The target is a bacterial anti-sigma factor antagonist, a type of protein that helps regulate transcription. The binder is a nanobody, numbered sequentially along its chain.

Target sequence: MEIRRSDEGTQVTLSVKGEIEVYSLPEFSRQVEALLDGPATVVLDLEALDYIDSSGLGFLVTLHERMERQGQRLILANLRSHVTRVFKITRLDQILDIRSGNEASTGA

Starting nanobody: QVQLQESGGGLVQAGGSLRLSCTASGRDGLVLTVGWFRQAPGKEREFVATVLTFSDSTDYADSVKGRFTISRDNAKNTVYLQMNSLKPEDTAVYYCAASALVYARTVEEFAYWGQGTQVTVSS

In silico complex, binder last:
Amino acid sequence: MEIRRSDEGTQVTLSVKGEIEVYSLPEFSRQVEALLDGPATVVLDLEALDYIDSSGLGFLVTLHERMERQGQRLILANLRSHVTRVFKITRLDQILDIRSGNEASTGA
Amino acid sequence: QVQLQESGGGLVQAGGSLRLSCTASGRDGLVLTVGWFRQAPGKEREFVATVLTFSDSTDYADSVKGRFTISRDNAKNTVYLQMNSLKPEDTAVYYCAASALVYARTVEEFAYWGQGTQVTVSS
């Protein structure tokens, strides 16, 4: 798993390549948790995300709740179609702010 | 896919306690909520309690709050229901259930079910 950070004003984008799952989650968690109580918006660019398991999904739910308490917004962007299906099956698309790759703004 | 097996049911006097267990086996499915339902004779299956598989977040039916505690042991793939201060109206078949949905609460939201274990509370 590779993560690249890009800062732009009050927004930080993390571009994730590979998989978010039980073995990669400690590294992913460390980088994302460093952003708690920081930027107003955190964008996870998931265009290069191939796979996510229950541990990864559970972490994103927990992260969403923590960021809301901090007044921060979490956006999941550019999910590939097979990964998007996982969010729909779990109804996490009704909880998390998920954007397609051609969307320019938030609208949760 | 996911197979659920309940155990720990039986006969107990009012005011007593029982601990139910639900052990998951089979291929790992995408499961985010595990819980318990119960069905008394002549009644519909009703929600009792749920726990998320990734946190300690729980939900309870009003009729069991303060008396029942749901918990999990992920190392054993097991969810427990500790039932204290049992009443005759707790008499039912108790079913373990699992869902891919986060915060599932209704029967229709659960895809996997155990065979049930009988709990009988005598007065």
């Amino acid at each position: 798993m590779e993560i690249r950070r890009s800062d732009e004003g009050t927004q930080v984008t993390l571009s994730v390549k590979g998989e978010i799952e039980v073995y990669s989650l400690p590294e992913f968690s460390r980088q994302v948790e460093a952003l708690l109580d920081g930027p107003a918006t955190v964008v996870l660019d998931l265009e290069a995300l191939d796979y996510i398991d229950s541990s990864g999904l559970g972490f994103l739910v927990t992260l969403h709740e923590r960021m809301e308490r901090q007044g921060q917004r979490l956006i999941l962007a550019n999910l590939r179609s097979h990964v998007t299906r996982v969010f729909k099956i779990t109804r996490l698309d009704q909880i998390l702010d998920i954007r397609s790759g051609n969307e320019a703004s938030t609208g949760a | 896919q996911v197979q659920l097996q309940e155990s720990g049911g039986g006969l107990v006097q009012a005011g007593g306690s029982l601990r139910l267990s639900c052990t998951a086996s089979g291929r790992d499915g995408l499961v985010l909520t595990v819980g318990w339902f119960r069905q008394a004779p002549g009644k519909e299956r009703e929600f009792v309690a749920t726990v998320l598989t990734f946190s300690d977040s729980t939900d309870y039916a009003d009729s069991v709050k303060g008396r029942f505690t749901i918990s999990r042991d992920n190392a054993k793939n097991t969810v427990y229901l500790q039932m204290n201060s049992l009443k005759p109206e707790d008499t039912a078949v108790y079913y373990c259930a699992a869902s891919a949905l986060v915060y599932a609460r209704t029967v229709e939201e659960f895809a996997y079910w155990g065979q049930g274990t009988q709990v009988t509370v005598s007065s």

The target's site is largely helical. One stretch runs from Ile52 to Glu65 and includes Ser54, Leu57, Gly58 and Val61, while another presents Val86, Thr90, Arg91, Leu92 and Ile95. All structures here are computed, and every effect on binding is judged from those models rather than measured. Each variant is compared with the parent, the best design up to that point.

Problem: The nanobody's Leu32, in CDR1, rests against the target's Ser54 and Thr90. What does the mutation L32R do?

Solution: It is predicted to impair binding severely, and the model no longer places the nanobody with confidence. A long, charged side chain probably cannot shed its water cheaply at this snug spot. The starting design remains the parent.

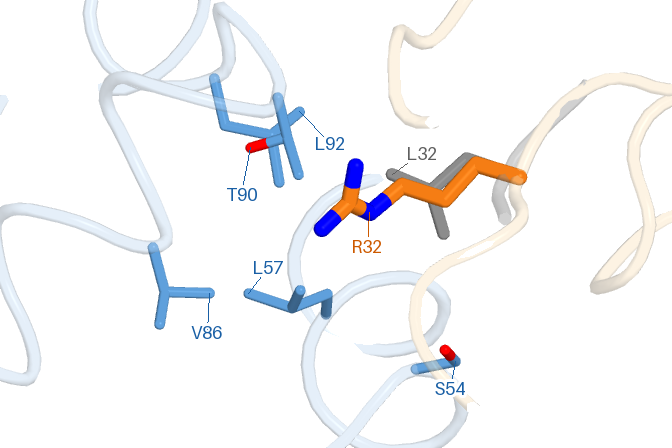
L32R is overlaid on the parent's pose near Ser54, Leu57 and Thr90, with the old side chain gray, the new one orange and target residues blue. Dashes in these pictures mark polar contacts in a single prediction; a bond that most other predictions lack is treated as absent in the text.

Problem: In CDR2, Phe54 lies over the target's Gly58 and Val61. How does F54L fare?

Solution: Predicted affinity is essentially unchanged, so the parent stays. The leucine keeps Gly58 but loses Val61, and the binder's Leu32 lets go of the target's Ser54. Meanwhile the binder's Ser57 gains a hydrogen bond to Glu65, and its Val102 gains packing and a backbone hydrogen bond with Arg91. These gains may offset the losses.

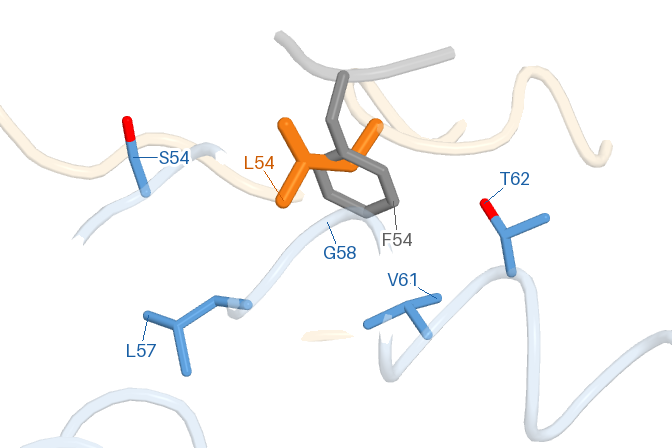
F54L is shown with the target's Gly58, Val61 and Thr62.

Problem: Leu30 of CDR1 touches the target's Ser54, Leu57 and Thr90. What follows from L30K?

Solution: This mutation is predicted to destabilize the complex greatly and is dropped. No reliable binding arrangement emerges. Lysine has a greasy stem, but its charged tip is probably a poor match for these uncharged neighbors.

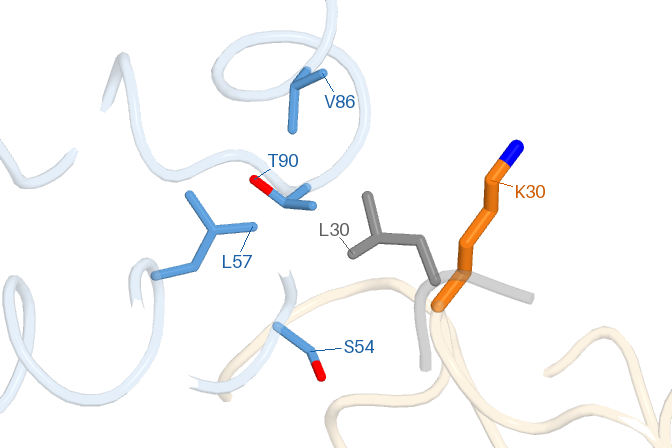
L30K appears beside the target's Ser54, Leu57, Val86 and Thr90.

Problem: L32Y puts an aromatic ring where the binder's leucine meets the target's Ser54 and Thr90. Does it help or hurt?

Solution: It is expected to hurt, and the parent is kept. The nanobody's placement becomes uncertain, so the tyrosine's contacts cannot be read. Its rigid ring may be too large for the space leucine fills.

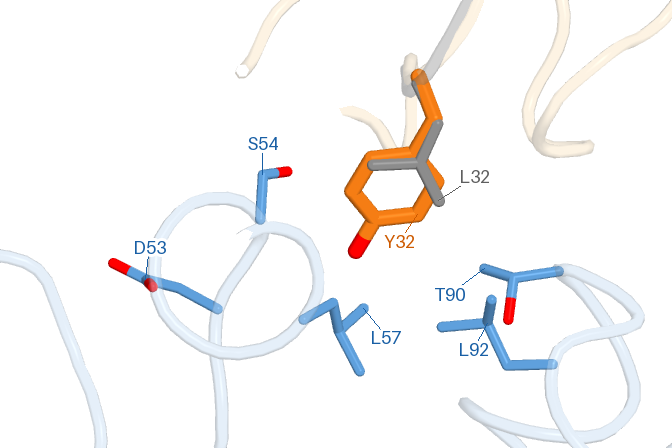
L32Y is overlaid on the parent's pose, near the target's Ser54, Leu57, Thr90 and Leu92.

Problem: The binder's Ser55, in CDR2, makes no lasting contact with the target. What happens with S55L?

Solution: Predicted affinity falls sharply, leaving no dependable model of the complex, and the variant is set aside. The contacts do not explain this. Perhaps a small polar residue supports the loop shape that presents the neighboring Phe54.

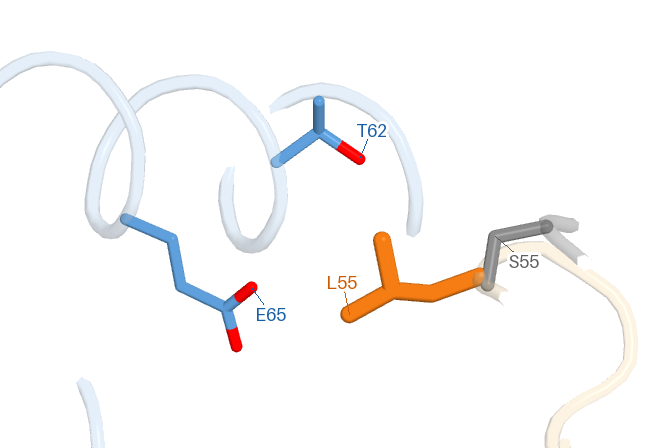
S55L is drawn with the target's Thr62 and Glu65.

Problem: L32I keeps the size and hydrophobicity of the binder residue that touches the target's Ser54 and Thr90. What is the result?

Solution: The swap is predicted to weaken binding and is not kept. Isoleucine holds Thr90 but loses Ser54, although the binder's Val102 picks up Arg91. Isoleucine branches closer to the backbone than leucine does, which suggests that shape matters here as well as greasiness.

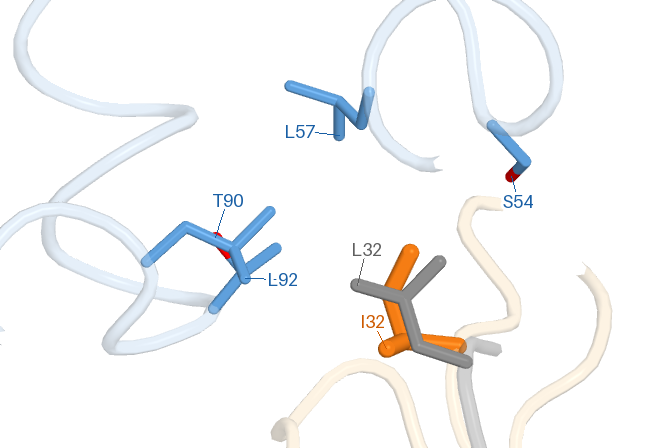
L32I is shown among the target's Ser54, Leu57, Thr90 and Leu92.

Problem: Ala104 sits in CDR3 without a steady partner on the target. What does A104P change?

Solution: It is predicted to improve binding, and this variant becomes the parent. The proline has no steady partner either, so direct contacts offer no explanation. Because its ring restricts the backbone, it may hold CDR3 in a shape suited to the site.

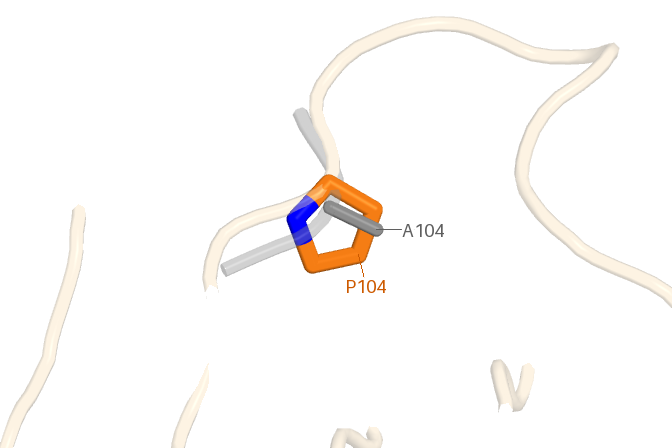
A104P is shown with no target residue near enough to draw.

Problem: In the new parent, the binder's Leu30 lies against the target's Val86 and Thr90. How does L30R compare?

Solution: Arginine is expected to hurt badly, and the model cannot settle on a trustworthy complex. As with lysine, the likely cost is placing a charge against a mostly nonpolar surface. The parent is unchanged.

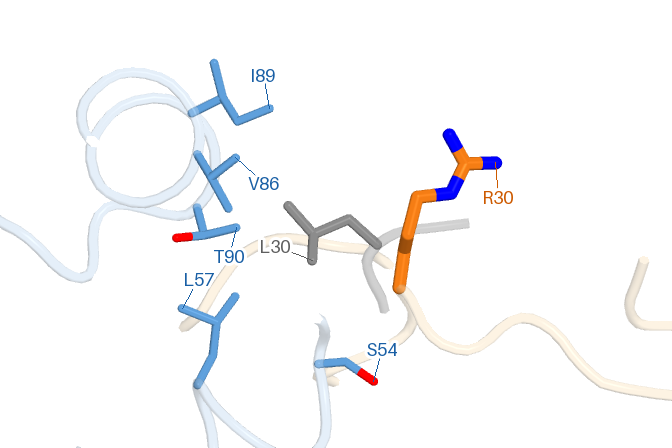
L30R appears with the target's Leu57, Val86, Ile89 and Thr90.

Problem: L30I replaces that same leucine, which touches the target's Val86 and Thr90, with its isomer. Which way does binding move?

Solution: Predicted affinity rises, and the parent now carries A104P+L30I. Isoleucine keeps Val86 and trades Thr90 for Leu57. Its branching seems to fit better between these two hydrophobic target side chains. The substitution that is unfavorable at position 32 thus suits position 30.

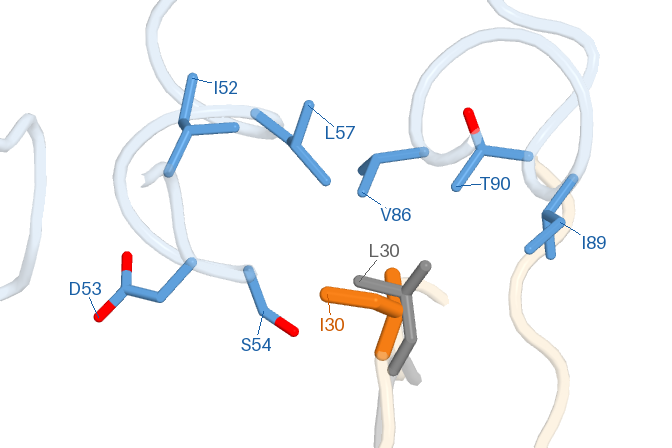
L30I is drawn among the target's Ile52, Leu57, Val86 and Thr90.

Problem: The binder's Leu32 now contacts the target's Leu92 as well as Ser54 and Thr90. What does L32Y do in this setting?

Solution: It is predicted to impair binding heavily and is discarded. Once again there is no convincing placement. With leucine reaching both stretches of the site, there is probably little room for a ring and its hydroxyl.

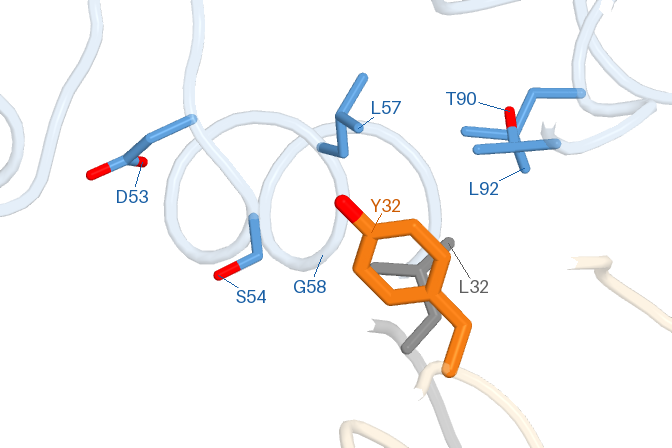
L32Y is shown near the target's Ser54, Leu57, Thr90 and Leu92.

Problem: The binder's Phe54 still covers the target's Gly58 and Val61. How does F54L fare in the current parent?

Solution: Here it is predicted to weaken binding, so phenylalanine stays. Leucine again touches only Gly58. Elsewhere, the binder's Leu32 reaches Leu57, its Leu52 reaches Val61, and its Ser57 hydrogen bonds to Glu65. A flat ring probably covers the surface at glycine better, and whether other contacts make up for its loss seems to depend on the parent.

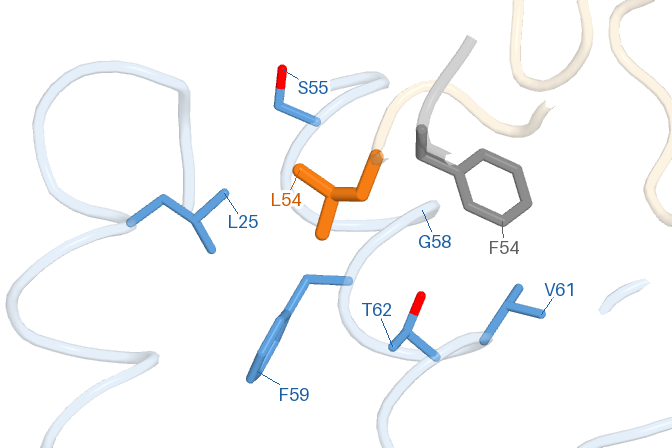
F54L appears with the target's Gly58, Phe59, Val61 and Thr62.

Problem: L32N puts a polar side chain of similar size where the binder's leucine meets the target's Ser54, Thr90 and Leu92. What is the effect?

Solution: Predicted affinity falls steeply, the docking becomes unreliable, and the parent stands. Asparagine's amide would probably be buried without good hydrogen-bond partners. Taken together, the variants here suggest a need for both leucine's shape and its nonpolar character.

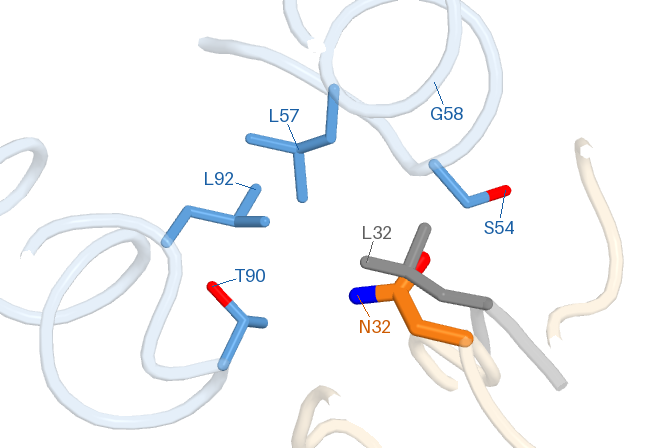
L32N is drawn with the target's Ser54, Leu57, Thr90 and Leu92.

Problem: Val31 of CDR1 forms a backbone hydrogen bond to the target's Ser54. What comes of V31N?

Solution: The mutation is predicted to destabilize the complex markedly and is not carried forward. The model offers no firm pose. Asparagine could in principle make the same backbone bond, so the contact alone does not explain the result. Valine may help set the shape of the loop between binder positions 30 and 32.

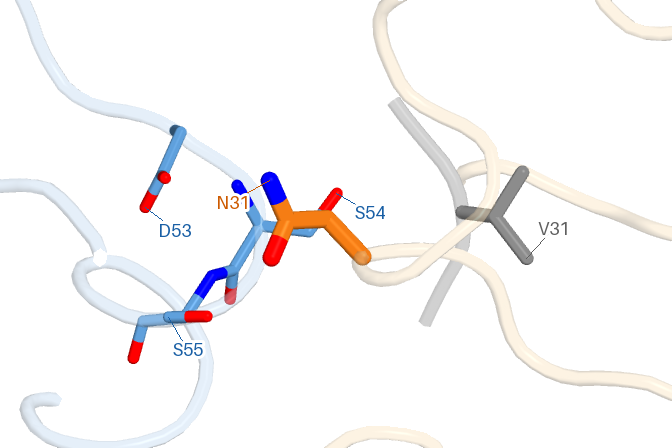
V31N is overlaid on the parent's pose beside the target's Asp53, Ser54 and Ser55.

Problem: Leu101 of CDR3 leans on the target's Thr90 and Arg91. What happens when L101D brings in a negative charge?

Solution: It is expected to hurt a great deal, and leucine is retained. Aspartate does touch Arg91 and forms a salt bridge with it, but the Thr90 contact disappears. The ion pair apparently cannot repay the lost nonpolar packing and the cost of pulling a charge out of water.

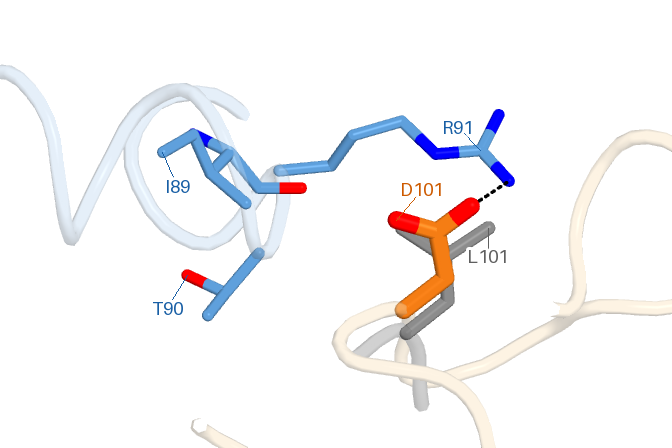
L101D is shown with the target's Ile89, Thr90 and Arg91.

Problem: L101R puts a positive charge in place of the same leucine, next to the target's Thr90 and Arg91. How does that fare?

Solution: This variant is predicted to weaken binding greatly, so the parent holds. Arginine keeps both contacts, and the binder's Val102 gains packing against Leu92, but two positive charges now sit close together. Repulsion probably contributes. Since both charges fare poorly, the position seems to favor a nonpolar side chain against Thr90 and the stem of Arg91.

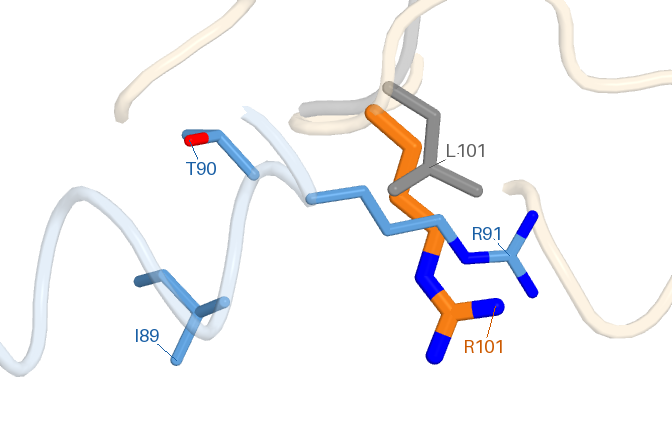
L101R appears beside the target's Ile89, Thr90 and Arg91.

Problem: Val102 of CDR3 only grazes the target's Leu92. What does V102L do?

Solution: It is predicted to strengthen binding, and the variant becomes the parent. Leucine packs against both Leu92 and Val61. Its extra reach likely fills a hydrophobic gap between the two stretches of the site.

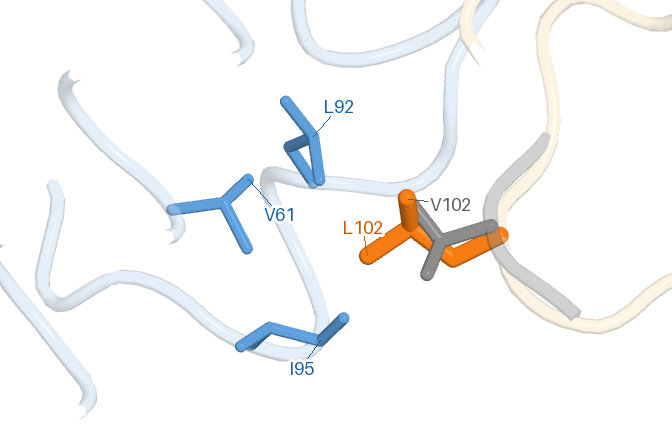
V102L is drawn with the target's Val61, Leu92 and Ile95.

The best design overall is L30I+V102L+A104P. Its predicted binding is much stronger than that of the starting nanobody, and its interface is modelled with confidence.

Final nanobody: QVQLQESGGGLVQAGGSLRLSCTASGRDGIVLTVGWFRQAPGKEREFVATVLTFSDSTDYADSVKGRFTISRDNAKNTVYLQMNSLKPEDTAVYYCAASALLYPRTVEEFAYWGQGTQVTVSS

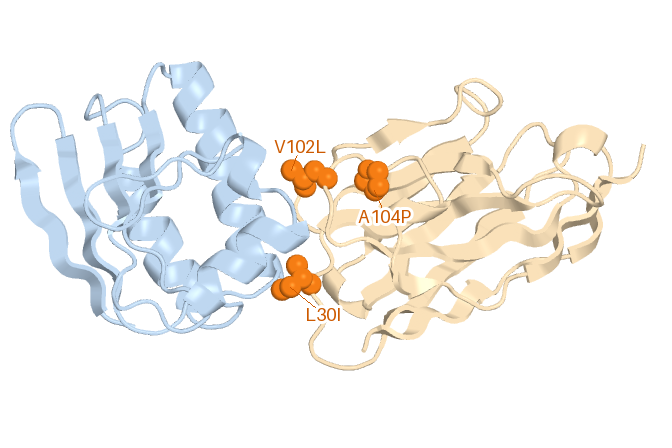
The whole final complex has the target in pale blue, the binder in pale orange, and the side chains changed by L30I+V102L+A104P as orange spheres.

For this target, the predictions favor well-fitted hydrophobic side chains from all three loops. In CDR1, they favor isoleucine at position 30, against the target's Asp53, Leu57 and Val86, and leucine at 32, against Ser54 and Thr90. Between them, valine is preferred to asparagine at 31, where the backbone bonds to the target's Ser54. In CDR2, phenylalanine at 54 is the safer cover for Gly58 and Val61. In CDR3, leucine at 101 suits Thr90 and Arg91, while leucine at 102 spans Val61 and Leu92. Away from direct contact, the models prefer proline to alanine at binder position 104 and serine to leucine at 55.

The predictions argue against positive charge at binder positions 30 and 32, and against either charge at 101, even when a salt bridge forms. They also disfavor a bulky ring, a polar amide or branching next to the backbone at 32. The modelled site favors nonpolar residues whose length and branching match each spot.